Engineer: What surface does this antibody Fv cover on the clostridial HTH-type transcriptional regulator ImmR?

Target: MSVGDHIKNARKSVGMTQKELAEKCGAAEITIRQYESNKREPRNDQLMKIARILNVELYDLLGYTAPEQKEHVQKARSQVLQDRMAEREKKTVSLETQITRSQETVLQYMESLNGNGQAEAIRLVELLTKIPEYKKERK

Starting Fv: VH: QVQLQESGPGLVKPSETLSLTCTVSGFSVSSYANHWVRQAPGKGLEWLGVISRLGRLYYNTPFTSRLTISVDTSKNQFSLKLSSVTAADTAVYYCARSELGAFDHWGQGTLVTVSS VL: EIVLTQSPDFQSVTPKEKVTITCRASQSVDLLLHWYQQKPDQSPKLLIKHATELESGIPSRFSGSGSGTDFTLTINSLEAEDAATYYCQQGLTAPVTFGQGTKLEIK

Predicted structure:
């Protein structure tokens, strides 16, 4: 397997998109796509950034293989992958029940206010809900 | 709070299997690379092996035939088995996690003595 | 296997002095070289990661430098509590390896 295949597998294991990885690396999305398709070989400094962002060891991206005790290796690998998949599903369900980005942004602004500021922010939002143009109309 | 804690028998007879468990908290055992490291009395640190976040096992060369590392994610634990032990395996055994090769958190260590 | 050789093996030092400990790798480890402090009957404690990055909670008198094959741990103005054994460790390749250790004593 190539370094690009290992990057793709590691990225997918944490549920990260190519766009998200590119943003965290300070690279263009096309650059990550080129790495993963083996059209461009990452330099060592970029490979280390990718390893840090994905929280993997560099030797996992390079594809080193330990001498084997096949049965035990397969069982441990399967368990880690199953847990990774389950954690990703929990994160997906949590996002479906979580507040929106707009709501998160408002909460961040609220955290920067004192008690008087928070009370005024609530009053302003309440006033907006009384404007028919701004009300939700569908489920 | 990130914590790792080793547990297991402190005395093992020669030729038997040394078995240790590391219980982790504050993180999922499957979210980091988790290692076993040992230190014989008065000696330096010796790396034994790792289960990586991608589920890959790497063992130090002298131990490839005797060492088994396993994980139980439902209990948030990973384990060490070292078969056919001798007095040379007497050491303090540490579990540790790593991030890009650095061991940022260690267990307190457990002394295992191999003696009849 | 990458062999790490520390120097010196032992050093007795007066408080307030500057201490340097070196680690030489048998082949390049890039920046994946880390430093640990270990006091008697304690687990190792990470001081410096990735050659130069000070770990959170570690006093600023500790610093690391180097890349590739030659690395240095520096303690500026030694304190009595710094008496310990120090290890370097590479994390670039498996098997992961440690230096043999440097024991530091206070006069």
């Amino acid at each position: 397997m190539s370094v690009g295949d290992h990057i793709k597998n590691a990225r997918k294991s944490v549920g990260m998109t190519q766009k998200e990885l590119a943003e965290k690396c300070g690279a263009a999305e096309i650059t990550i796509r080129q790495y993963e398709s083996n059209k461009r070989e990452p330099r060592n400094d970029q490979l280390m950034k990718i390893a840090r962002i994905l929280n993997v060891e560099l030797y996992d991206l390079l594809g080193y293989t330990a001498p084997e005790q096949k049965e035990h290796v397969q069982k441990a690998r399967s368990q880690v992958l199953q847990d990774r998949m389950a954690e990703r599903e929990k994160k997906t369900v949590s996002l479906e029940t979580q507040i929106t980005r707009s709501q998160e942004t408002v909460l961040q602004y609220m955290e920067s206010l004192n008690g008087n500021g928070q009370a005024e922010a609530i009053r302003l939002v309440e006033l907006l809900t009384k404007i028919p143009e701004y009300k939700k109309e569908r489920k | 709070q990130v914590q790792l804690q080793e547990s297991g028998p402190g005395l093992v007879k020669p030729s038997e299997t040394l078995s240790l468990t590391c219980t982790v908290s504050g993180f999922s055992v499957s979210s980091y690379a988790n290692h076993w490291v040992r230190q014989a009395p008065g000696k330096g640190l010796e790396w034994l092996g790792v289960i990586s976040r991608l589920g890959r096992l790497y063992y130090n060369t002298p131990f490839t035939s005797r060492l088994t590392i396993s994980v139980d994610t439902s209990k948030n634990q990973f384990s060490l088995k070292l078969s056919s032990v001798t007095a040379a395996d007497t050491a303090v055994y540490y579990c540790a996690r790593s991030e890009l090769g650095a061991f940022d958190h260690w267990g307190q260590g457990t002394l295992v003595t191999v003696s009849s | 296997e990458i062999v790490l050789t520390q120097s010196p093996d032992f050093q007795s030092v007066t408080p307030k002095e500057k201490v340097t400990i070196t680690c030489r790798a048998s082949q390049s480890v890039d920046l994946l070289l880390h430093w640990y402090q270990q006091k008697p009957d304690q687990s190792p404690k990470l001081l410096i990661k990735h050659a130069t990055e000070l770990e959170s909670g570690i006093p600023s008198r500790f610093s690391g430098s180097g890349s590739g094959t030659d690395f240095t741990l520096t303690i500026n103005s030694l304190e009595a509590e710094d008496a310990a054994t120090y290890y370097c460790q590479q994390g670039l390749t498996a098997p992961v390896t440690f230096g043999q250790g440097t024991k530091l004593e206070i006069k």

Analyst: A mostly helical face, with acidic Glu57 and Asp60 beside aromatic Tyr59 and Tyr64. Numbering runs sequentially along each chain. All structures and binding effects here are computed predictions, not laboratory measurements.

Engineer: Does heavy-chain Leu100→Phe + light-chain Ala94→Tyr hold the target as well as the start?

Analyst: No, it is predicted to hold less well. Leu100 rests against target Ala51 and Arg52, while Ala94 grazes target Tyr59 and Tyr64. The rings may crowd these sites, but the variant cannot be placed reliably.

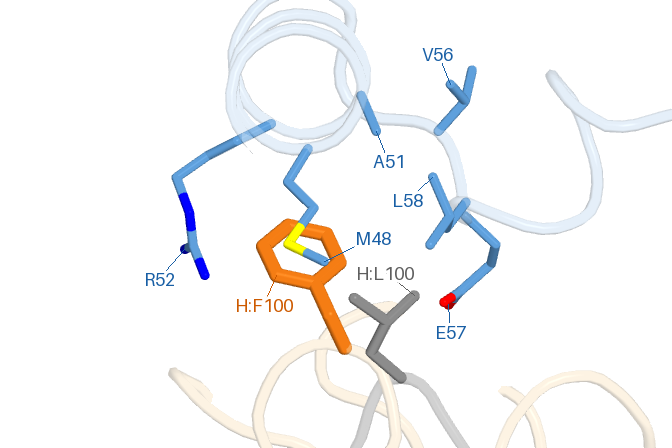
Heavy-chain Leu100→Phe near target Ala51 and Arg52, with the old side chain gray, the new orange and the target blue. Throughout, dashed lines are the polar contacts of just the one model drawn; the description keeps to bonds found in a majority of the models.

Engineer: Which way does binding move with heavy-chain Gly101→Tyr + light-chain Asp30→Ala?

Analyst: Downward, in the prediction. Gly101's backbone hydrogen-bonds to target Glu57, and Asp30 contacts target Met48. The variant's placement is uncertain, and neither substitution can be singled out.

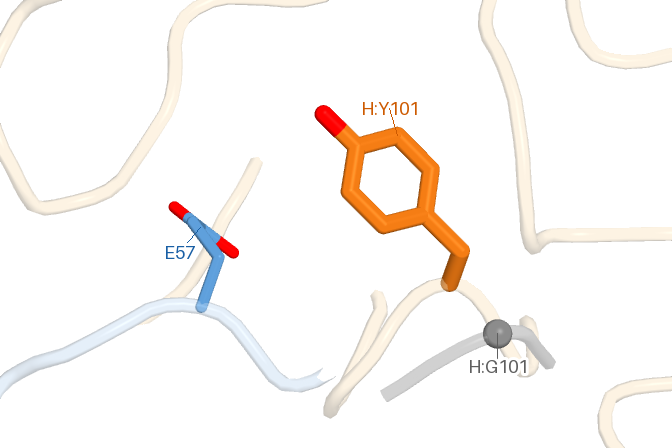
Heavy-chain Gly101→Tyr beside target Glu57.

Engineer: Does heavy-chain Arg53→Thr match, exceed or fall short of the parent sequence?

Analyst: Its predicted binding far exceeds the parent's, so it becomes the parent sequence. Threonine gives up a hydrogen bond to target Leu54's backbone but keeps one to Asn55's. It also removes a positive charge beside target Arg84, probably relieving repulsion. Nearby, heavy-chain Arg56 gains a salt bridge to target Asp60.

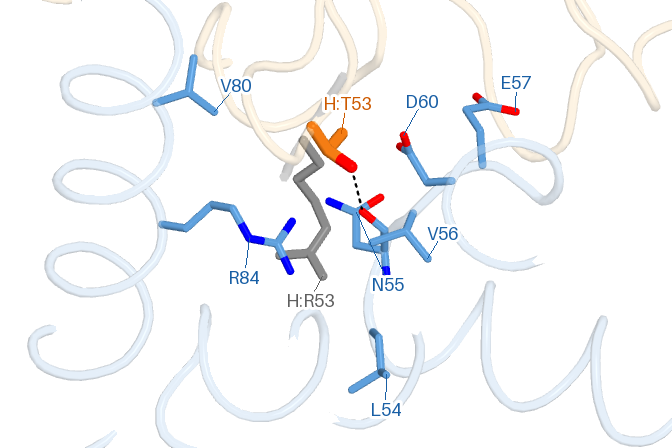
Heavy-chain Arg53→Thr near target Asn55 and Arg84.

Engineer: Is heavy-chain Ser52→His expected to enhance or reduce affinity?

Analyst: It is expected to reduce it greatly. Serine's hydroxyl hydrogen-bonds to target Asp60. A ring may not fit there, though no dependable structure shows this.

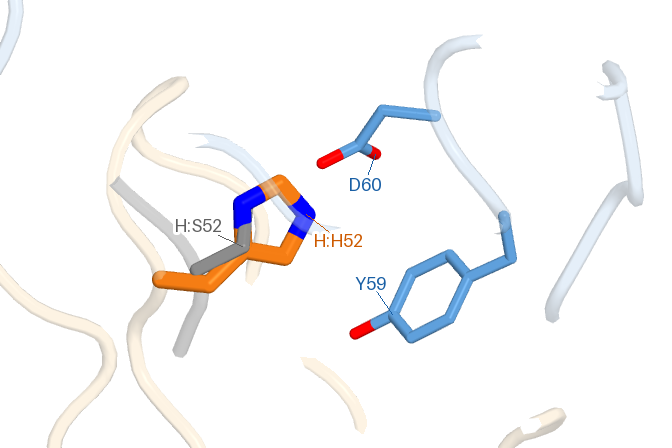
Heavy-chain Ser52→His near target Tyr59 and Asp60.

Engineer: What does heavy-chain Leu54→Ser do to binding?

Analyst: It weakens predicted binding. Leucine nestles against target Ala10, Val56 and Asp60. Serine contacts only Asp60, and its new hydrogen bond there apparently cannot replace the hydrophobic packing.

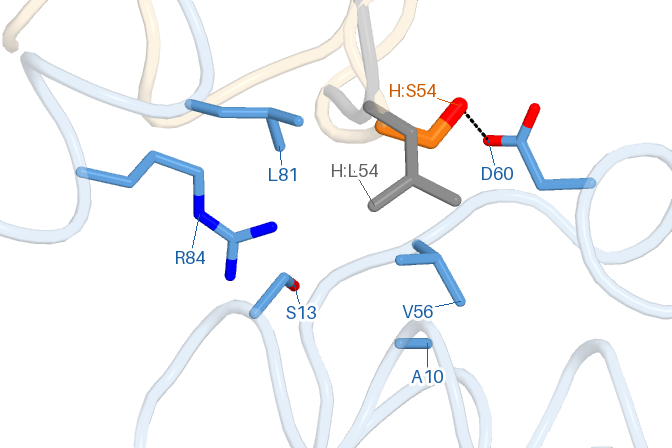
Heavy-chain Leu54→Ser among target Ala10, Val56 and Asp60.

Engineer: Does heavy-chain Ser31→Gly + light-chain Leu31→Ile hold on as well as before?

Analyst: Yes, it is predicted to hold better, and both carry forward. Glycine keeps serine's backbone hydrogen bond to target Asn55. Isoleucine reaches target Met48, whereas leucine has no steady contact. That nonpolar pairing may help, but neither substitution is assessed alone.

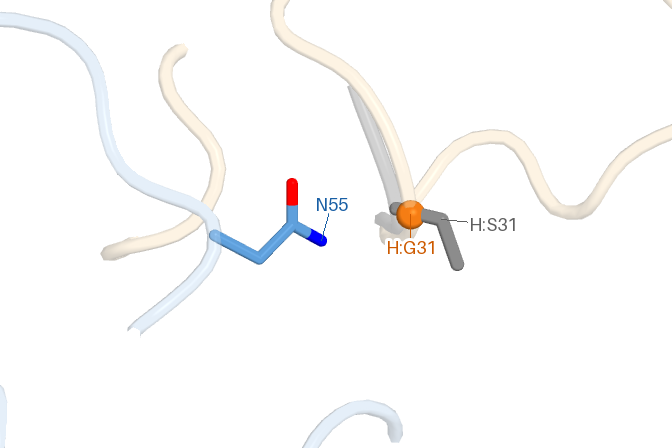
Heavy-chain Ser31→Gly beside target Asn55.

Engineer: In which direction does heavy-chain Tyr58→Met take binding?

Analyst: Sharply downward, as modelled. Tyrosine lies against target Tyr59 and Tyr64 and hydrogen-bonds to Asp60 and the Tyr59 backbone. Methionine, lacking both ring and hydroxyl, keeps only the packing against Tyr59.

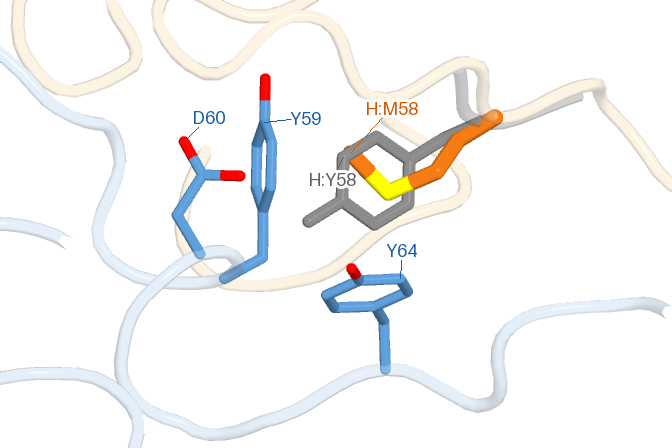
Heavy-chain Tyr58→Met near target Tyr59, Asp60 and Tyr64.

Engineer: Does light-chain Ala94→Phe retain, exceed or fall short of the parent's binding?

Analyst: It is predicted to fall far short. Alanine touches target Tyr59, and phenylalanine adds Tyr64. However, heavy-chain Val50 and Tyr58 each lose a contact with target Tyr59, and light-chain Leu32 leaves target Leu58, suggesting that the ring displaces its neighbours.

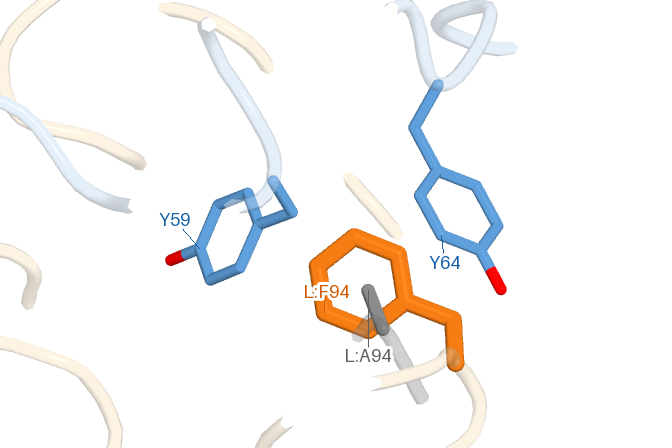
Light-chain Ala94→Phe beside target Tyr59 and Tyr64.

Engineer: Should heavy-chain Gly55→Asp + Arg56→Phe raise or lower affinity?

Analyst: A large reduction is expected. Phenylalanine still touches target Asp60 but loses arginine's salt bridge and hydrogen bond there, along with its Tyr64 contact. Aspartate brushes only target Arg77, where glycine skims the helix from Val73 to Val80. The antibody also shifts, and heavy-chain Ser30 loses target Val80 and Asp83.

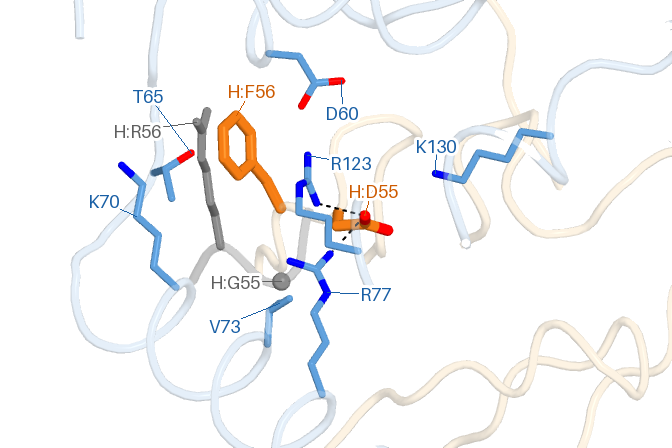
Heavy-chain Gly55→Asp + Arg56→Phe near target Asp60, Val73 and Arg77.

Engineer: How does heavy-chain Ser52→Asn affect binding?

Analyst: Modelled binding weakens. Asparagine preserves the hydrogen bond to target Asp60, but others vanish, including heavy-chain Ser98's to target Glu57. Together with histidine, this suggests that the site needs a small side chain.

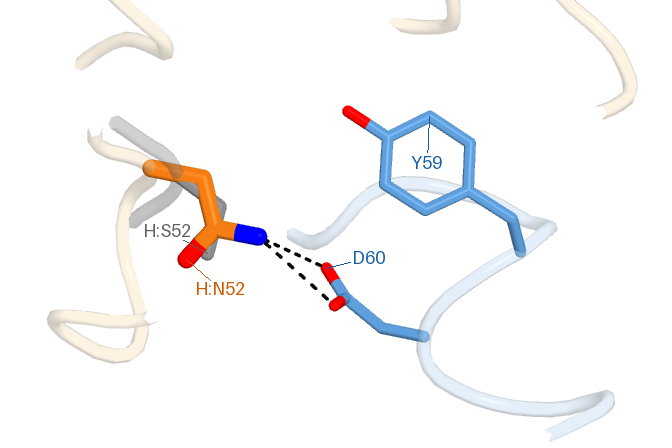
Heavy-chain Ser52→Asn near target Tyr59 and Asp60.

Engineer: Does heavy-chain Leu57→Tyr + light-chain Thr93→Tyr keep the parent's hold?

Analyst: No, its predicted hold is much weaker. Leu57 sits against target Val73, which its replacement only grazes. Thr93 brushes target Tyr59, while its replacement meets Leu62. The antibody shifts, perhaps to accommodate the added bulk.

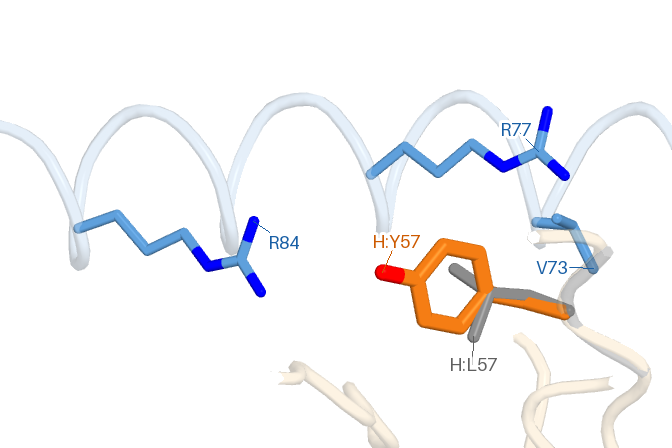
Heavy-chain Leu57→Tyr near target Val73 and Arg77, with the old binder overlaid on the new pose.

Engineer: Which way does binding go with light-chain Leu92→Phe?

Analyst: Upward, by prediction, and it joins the parent sequence. Both side chains contact target Leu58 and Leu62, but the ring may cover this hydrophobic patch more fully. Light-chain His50 and Glu53 also gain a hydrogen bond and a salt bridge, respectively, to target Arg52, although two heavy-chain contacts with target Tyr59 disappear.

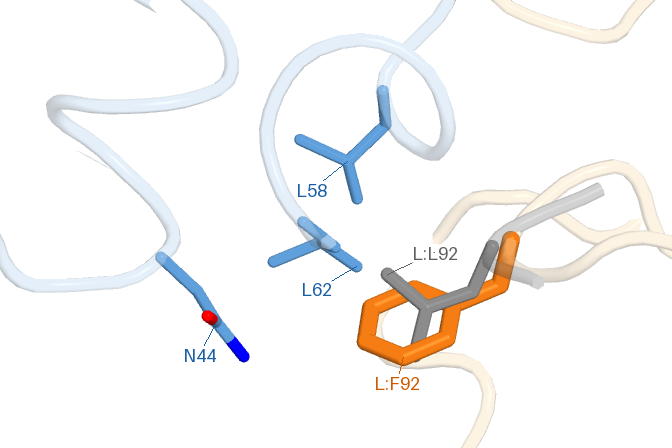
Light-chain Leu92→Phe beside target Leu58 and Leu62.

Engineer: Does heavy-chain Gly55→Glu + Tyr59→Ile equal, surpass or trail that parent?

Analyst: It trails in predicted binding. Isoleucine loses tyrosine's contact with target Pro67. Glutamate skims target His72 and Val73 instead of glycine's Ala76, Arg77 and Val80. The whole antibody moves, so the cause is hard to assign.

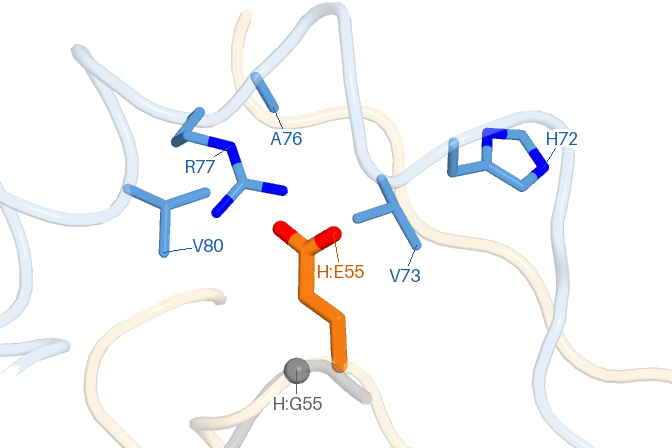
Heavy-chain Gly55→Glu near target His72, Val73 and Arg77.

Engineer: Is heavy-chain Arg56→Lys likely to enhance or reduce affinity?

Analyst: It is expected to reduce it. Lysine keeps the hydrogen bond to target Asp60's backbone but loses the salt bridge, the His6 hydrogen bond and the Tyr64 packing. Arginine's broad, flat guanidinium group seems to supply more than charge.

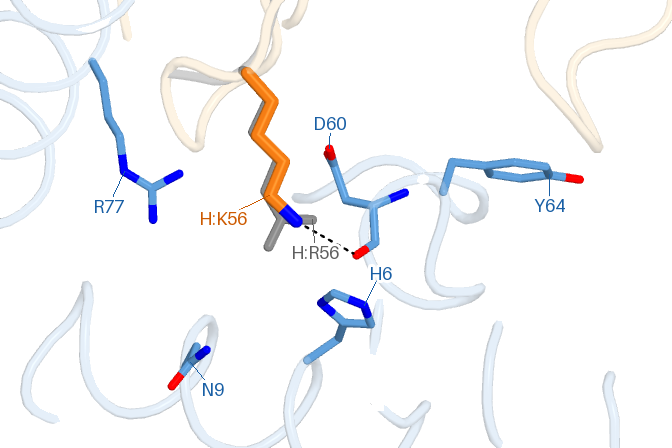
Heavy-chain Arg56→Lys among target His6, Asp60 and Tyr64.

Engineer: What does heavy-chain Tyr58→Met do with light-chain Phe92 present?

Analyst: It again greatly weakens computed binding. Methionine now touches both target Tyr59 and Tyr64, yet still lacks the Asp60 hydrogen bond, and its neighbours lose target Pro67. Nonpolar contact alone appears insufficient.

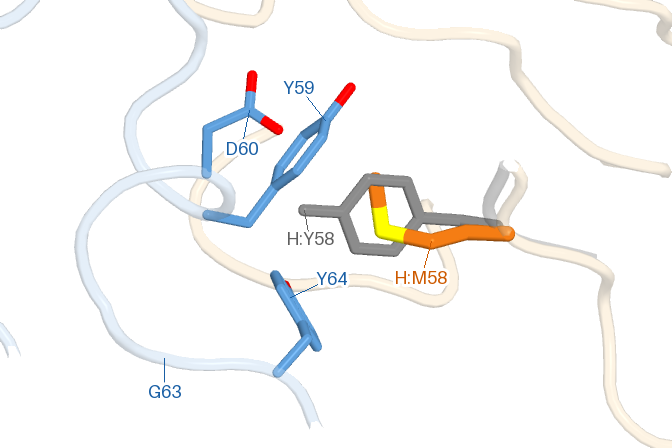
Heavy-chain Tyr58→Met beside target Tyr59, Asp60 and Tyr64.

Engineer: Does heavy-chain Gly55→Met hold on as well as the parent sequence?

Analyst: No, less well in the prediction. Methionine presses against target Ala76, Arg77 and Val80, which glycine hardly reaches, but heavy-chain Ser28 and Ser30 lose hydrogen bonds to target Asp83. A side chain here may disturb how that helix sits.

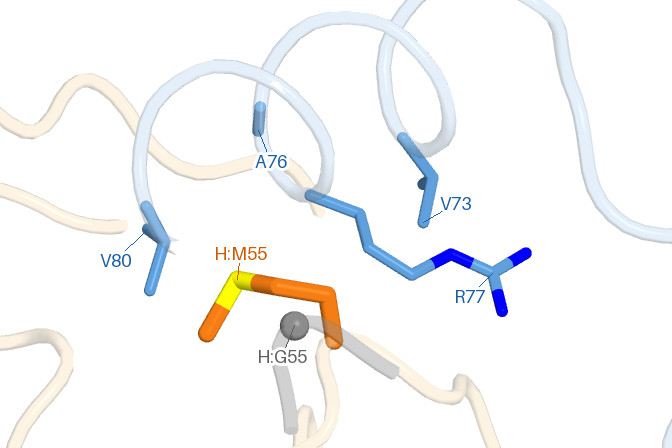
Heavy-chain Gly55→Met near target Ala76, Arg77 and Val80.

Engineer: Which design is best overall?

Analyst: The one with heavy-chain Ser31→Gly + Arg53→Thr and light-chain Leu31→Ile + Leu92→Phe. It is predicted to bind far better than the start, with a confidently modelled interface.

Its sequence: VH: QVQLQESGPGLVKPSETLSLTCTVSGFSVSGYANHWVRQAPGKGLEWLGVISTLGRLYYNTPFTSRLTISVDTSKNQFSLKLSSVTAADTAVYYCARSELGAFDHWGQGTLVTVSS VL: EIVLTQSPDFQSVTPKEKVTITCRASQSVDILLHWYQQKPDQSPKLLIKHATELESGIPSRFSGSGSGTDFTLTINSLEAEDAATYYCQQGFTAPVTFGQGTKLEIK

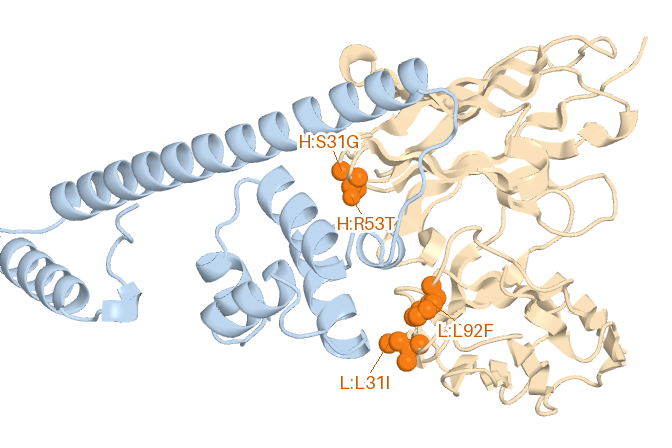
The whole complex, with the target pale blue, the binder pale orange and the substituted side chains as orange spheres.

Engineer: What does this target want from a binder?

Analyst: The predictions favor surrounding target Asp60 with three heavy-chain residues: small Ser52, salt-bridging Arg56 and aromatic, hydrogen-bonding Tyr58. Heavy-chain Ser98 and the backbone at 100 and 101 engage target Glu57. Neutral threonine suits heavy-chain 53, near target Arg84.

They also favor hydrophobic cover: heavy-chain Leu54 on target Ala10 and Val56, light-chain Phe92 on target Leu58 and Leu62, and possibly light-chain Ile31 on target Met48. They disfavor arginine at heavy-chain 53 and added bulk at heavy-chain 52, heavy-chain 55 or light-chain 94, where a larger residue can keep or gain local contacts while costing others across the interface.